Target, a C-type lectin domain-containing protein from Artemia franciscana: MKLSCAIMIICSIMLKSIHAKCPKGWSLHGGSCYIFETAAKDYRESRNRCKEVGGDLPVLRSIEEQNFVKEMAKQHDENTWIGLDSTESVRQFDLDFKWIDSTYPYFDYWAEGQPGPTERPKCVQICKHHGWKWTAFPCHSTSCFVCQKPEQ

Starting design, a 64-residue minibinder: MTVEELKEVHENKSLSLEEKQKIFDENPEVVEEFLEELEVTNPEEYMKILFPGYYLKKLKEEEQ

The site consists mostly of target loops, with the aromatic stretch Tyr104, Pro105, Tyr106 and Phe107 at its center. Arg61 lies toward one end, while Arg91, Asp94 to Asp96, and the run from Trp110 to Pro117 lie toward the other. All structures and outcomes here are model predictions, untested in the laboratory. Each round mutates the best binder so far, called the parent, and is compared with it.

Round 1 makes p.Phe24Trp in the binder's second helix, and predicted affinity increases sharply. Phe24 rests against target Tyr106. Trp24 keeps that contact, extends to Tyr104 and hydrogen bonds to its backbone, although binder Gln21 loses its own bond there. The larger indole ring probably covers this aromatic patch more fully. This variant becomes the parent.

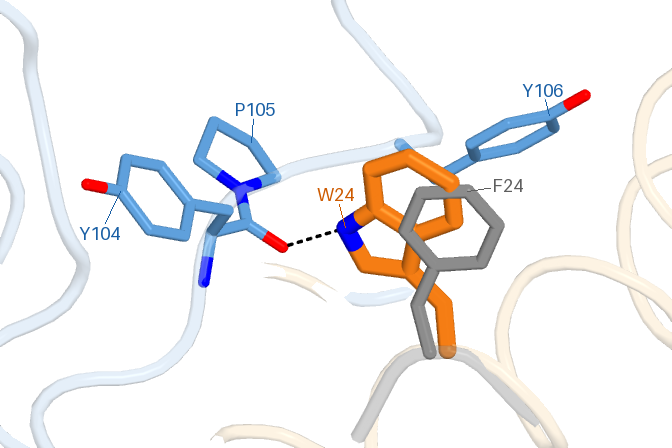
The p.Phe24Trp mutation beside target Tyr104, Pro105 and Tyr106, with the old side chain gray, the new one orange and target residues blue. The close-ups each come from a single predicted structure, whose polar contacts are dashed; some don't hold up in repeat predictions, and the text doesn't count them.

Round 2 tries p.Tyr54Phe in the fifth helix, which ranks worse. Both rings lie against target Pro117, so the contacts do not explain the value of the missing hydroxyl. Tyr54 stays.

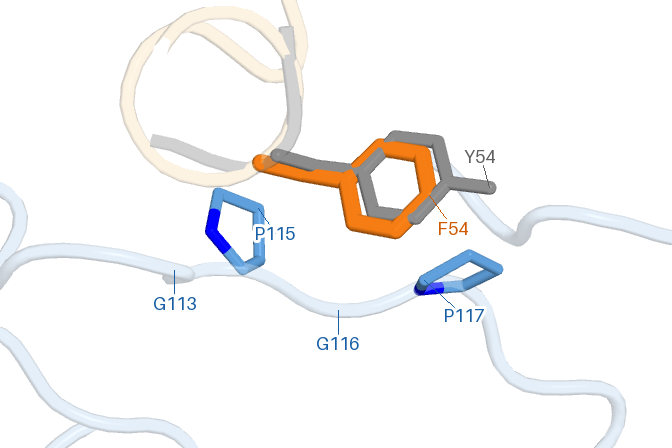
The p.Tyr54Phe mutation near target Gly113 and Pro115 to Pro117.

In round 3, p.Leu50Arg in the fourth helix comes out behind in the prediction. Leu50 packs against target Tyr104, whereas arginine forms a salt bridge with Asp96 instead. Binder Leu17 also loses touch with target Phe107. The new charge pair apparently does not repay the lost nonpolar packing, and the parent is unchanged.

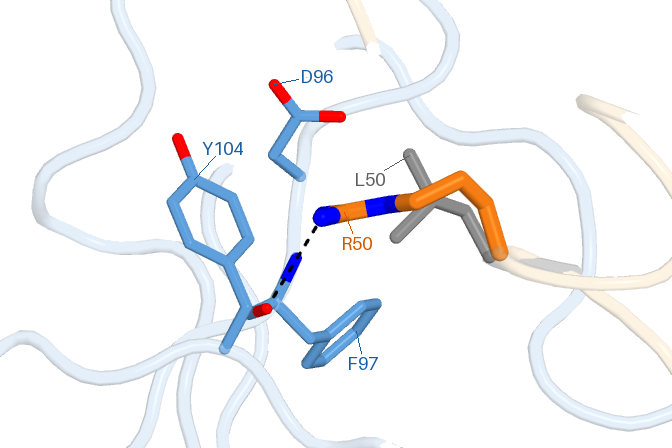
The p.Leu50Arg mutation with target Asp96, Phe97 and Tyr104.

Round 4 brings p.His10Tyr to the first helix, and the calculation strongly disfavors it. His10 both touches and hydrogen bonds to target Tyr106. The variant has no reliable modelled placement, so its contacts are unknown, but the longer tyrosine may be unable to reproduce that geometry. His10 is retained.

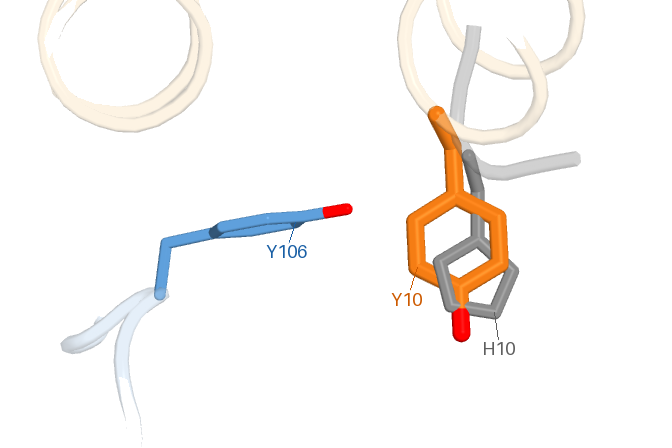
The p.His10Tyr mutation next to target Tyr106.

Round 5 combines p.Pro52Arg and p.Tyr54Leu in the fifth helix, and the pair ranks far worse. In the parent, Pro52 sits against target Trp110 and Tyr54 against Pro117. Both ring-to-ring pairings are given up, and the model cannot settle on a complex. The pair is dropped, with no way to divide the blame.

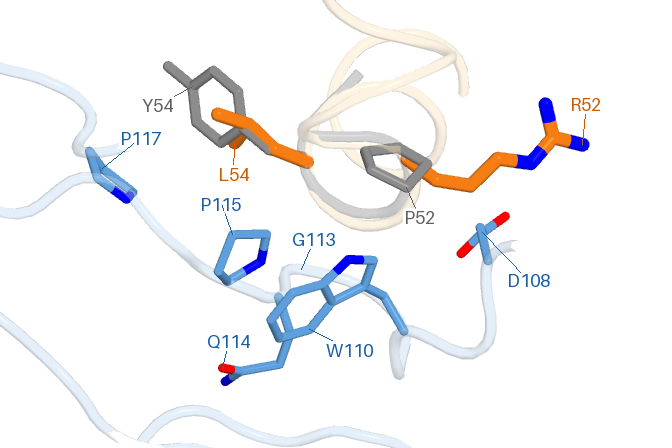
The p.Pro52Arg and p.Tyr54Leu mutations near target Asp108, Trp110, Pro115 and Pro117.

Round 6 tests p.Pro52Met alone, and the modelled interaction gets much weaker. No dependable arrangement emerges. Methionine is nonpolar, so that property alone seems insufficient beside target Trp110. Proline's compact ring and restricted backbone may shape the start of this helix, which would fit round 5 too. Pro52 remains.

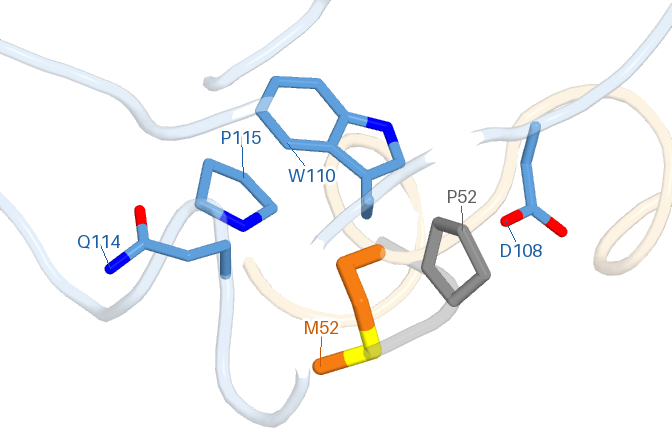
The p.Pro52Met mutation with target Asp108, Trp110, Gln114 and Pro115.

With p.Glu39Asp in the third helix, round 7 comes out ahead in the prediction. The salt bridge to target Arg91 survives on a side chain one carbon shorter. Binder Tyr46 gains a hydrogen bond to target Asp96, and binder Tyr54 a backbone bond to Gln114, while Leu50 eases away from target Tyr104. The shorter acid may let this end of the binder sit more snugly. Asp39 is carried forward.

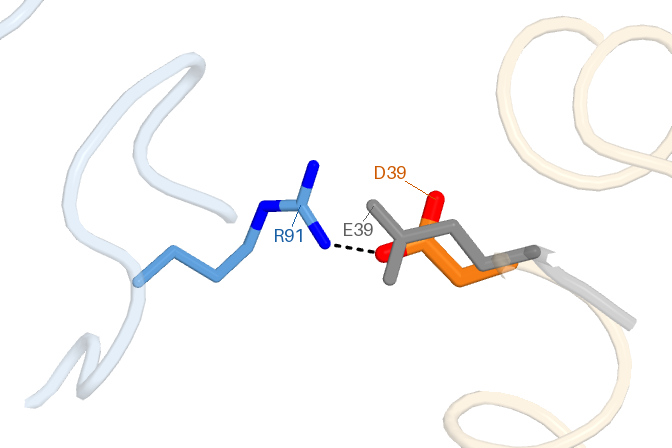
The p.Glu39Asp mutation facing target Arg91.

Round 8 introduces p.Phe51Val in the loop between the fourth and fifth helices, and predicted affinity decreases steeply. Phe51 spans target Asp94 and Pro115. Small, branched valine probably cannot bridge these two stretches, though the modelled complex is too uncertain to show this. The parent keeps Phe51.

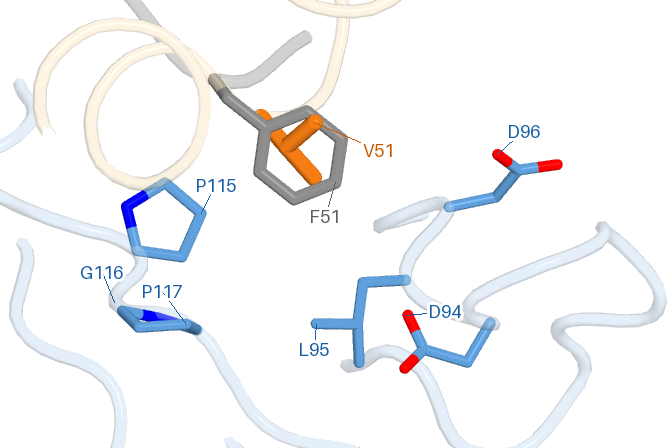
The p.Phe51Val mutation among target Asp94 to Asp96 and Pro115 to Pro117.

Round 9 pairs p.Glu32Arg in the third helix with p.Leu50Met, and the result ranks better. Arg32 lies against target Tyr104, as Glu32 did. Leu50 only grazes its target neighbors in this parent, but Met50 packs against Tyr104, and binder Phe51 now reaches target Pro117. Flexible methionine may fill the gap better, and arginine often suits an aromatic face, but neither mutation is tested alone. Both enter the parent.

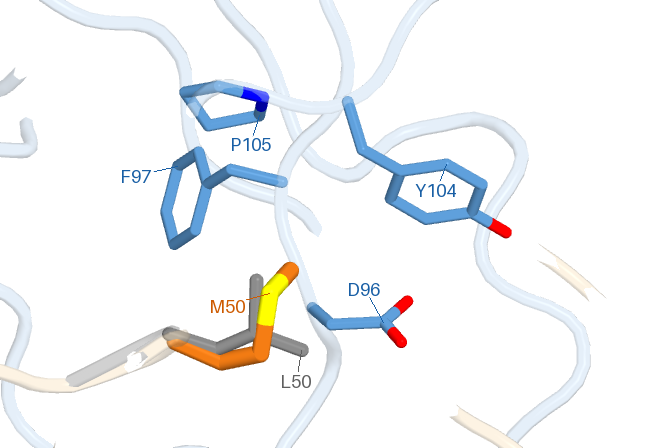
The p.Leu50Met mutation with target Asp96, Phe97, Tyr104 and Pro105.

In round 10, p.Val31Leu in the third helix accompanies the reversion p.Met50Leu, and the calculation heavily disfavors them. Val31 and Met50 both touch target Tyr104, and the variant yields no trustworthy complex. Earlier parents tolerated Leu50, which hints at crowding by Leu31, but those parents also lacked Arg32, so the cause stays open. Neither mutation is kept.

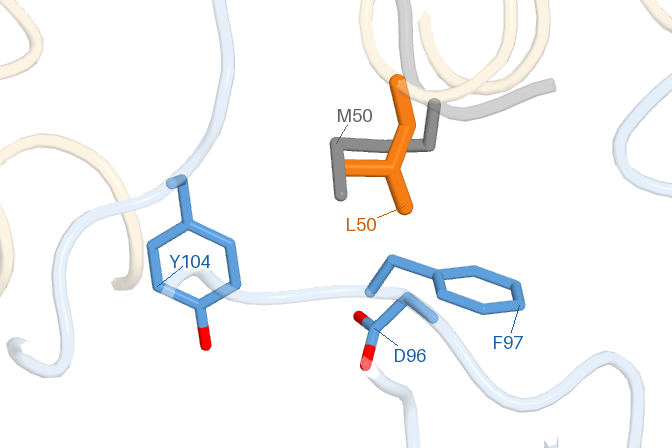
The p.Met50Leu mutation, laid onto the parent's pose, with target Asp96, Phe97 and Tyr104.

Round 11 makes p.Met50Ala and p.Tyr54Glu, which together fall far behind in the prediction. The model finds no convincing placement. Alanine is probably too short to reach target Tyr104, and glutamate puts a charge where a ring covered target Pro117. Either could be costly, and the parent stands.

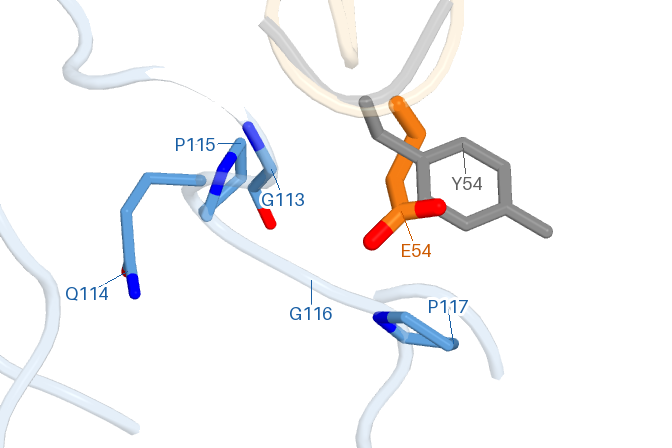
The p.Tyr54Glu mutation beside target Gly113 to Pro117.

Round 12 makes p.Leu17Ile in the second helix, and the modelled interaction gets stronger. Leu17 leans on target Tyr106, while Ile17 meets Phe107. Along the same helix, Glu18 regains contact with target Ser62, and Gln21 recovers its hydrogen bond to the target Tyr104 backbone. Moving the side chain's branch point seems to reseat the helix without adding bulk. Ile17 joins the parent.

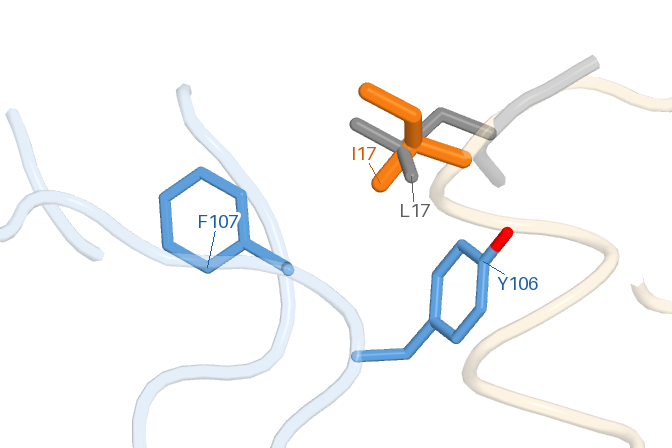
The p.Leu17Ile mutation against target Tyr106 and Phe107.

One helical turn along, round 13 tries p.Gln21Met, which ranks much worse. Gln21 nestles against target Arg61, Pro105 and Tyr106 and hydrogen bonds to the backbone of Tyr104, Tyr106 and Phe107. Methionine is similar in size but lacks the amide that both donates and accepts such bonds. That probably explains why no reliable complex is predicted. Gln21 is preserved.

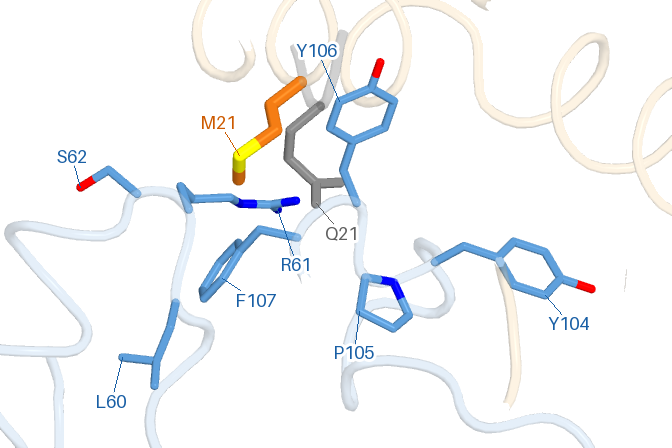
The p.Gln21Met mutation with target Arg61 and Tyr104 to Phe107.

In round 14, p.Gly53Thr in the fifth helix makes predicted affinity decrease greatly. Gly53 bonds backbone to backbone with target Gly113 and Gln114. Threonine touches target Trp110, Ala111 and Glu112 and bonds to the backbone of Ala111, Gly113 and Gln114. However, binder Tyr54 loses its backbone bond to Gln114, and binder Lys57 and Arg32 lose their packing on Gly113 and Tyr104, respectively. The added side chain probably wedges apart a close fit, so new local contacts need not mean improvement. Gly53 stays.

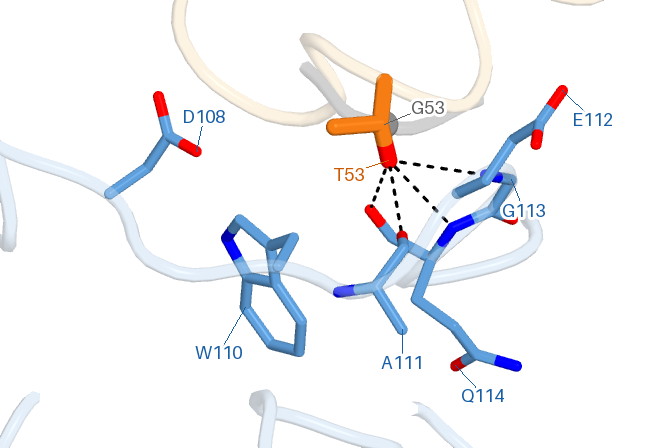
The p.Gly53Thr mutation beside target Trp110 to Gln114.

Round 15 combines p.Leu35Gly in the third helix with p.Met50Leu, and the variant is strongly disfavored by the calculation. Leu35 and Met50 both pack against target Tyr104, with Met50 also touching Asp96. Glycine removes a side chain and tends to destabilize helices, but the variant's placement is uncertain and the two effects cannot be separated. Both are discarded.

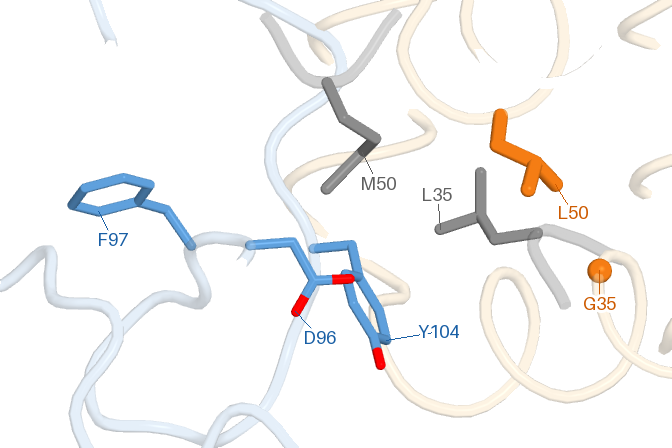
The p.Met50Leu mutation from the pair with p.Leu35Gly, laid onto the parent's pose, near target Asp96, Phe97 and Tyr104.

Round 16 tests p.Asp25Asn in the second helix, and the modelled interaction gets far weaker. Asp25 forms a salt bridge with target Arg61. Neutral asparagine still touches Arg61 but hydrogen bonds to its backbone instead. Despite small gains elsewhere, binder His10 loses its hold on target Tyr106, and Ile17 on Phe107. The charge pair appears to anchor this side of the binder, and Asp25 is kept.

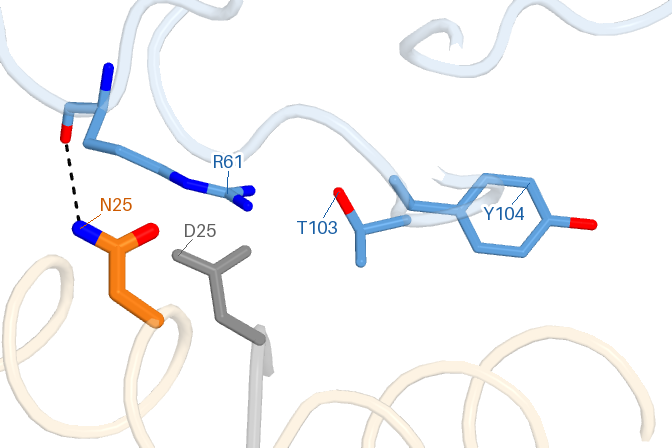
The p.Asp25Asn mutation with target Arg61, Thr103 and Tyr104.

The best design is the round 12 variant, carrying p.Leu17Ile, p.Phe24Trp, p.Glu32Arg, p.Glu39Asp and p.Leu50Met. It ranks far better than the start, and its interface is predicted with confidence.

Final sequence: MTVEELKEVHENKSLSIEEKQKIWDENPEVVREFLEELDVTNPEEYMKIMFPGYYLKKLKEEEQ

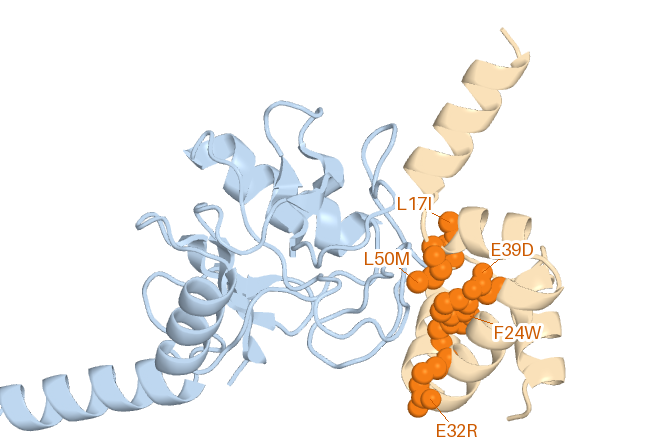
The final complex, with the target pale blue, the binder pale orange and the mutated side chains as orange spheres.

The predictions favor a binder that surrounds target Tyr104 to Phe107 with well-fitted side chains: a large aromatic Trp24, a branched Ile17, and hydrogen bonding from His10 and Gln21. Val31, Arg32, Leu35 and Met50 complete the cover over Tyr104, though their separate contributions remain unresolved. On the flanks, the calculation prefers short acids, with Asp25 facing target Arg61 and Asp39 facing Arg91. Against the target's Trp110 to Pro117 loop, it favors aromatic Phe51, rigid Pro52, side-chain-free Gly53 and Tyr54 with its hydroxyl. The changes it disfavors are removing the amide at binder position 21 or the charge at 25, enlarging 10 or 53, shrinking 51, replacing the proline at 52, and trading nonpolar packing at 50 for a salt bridge.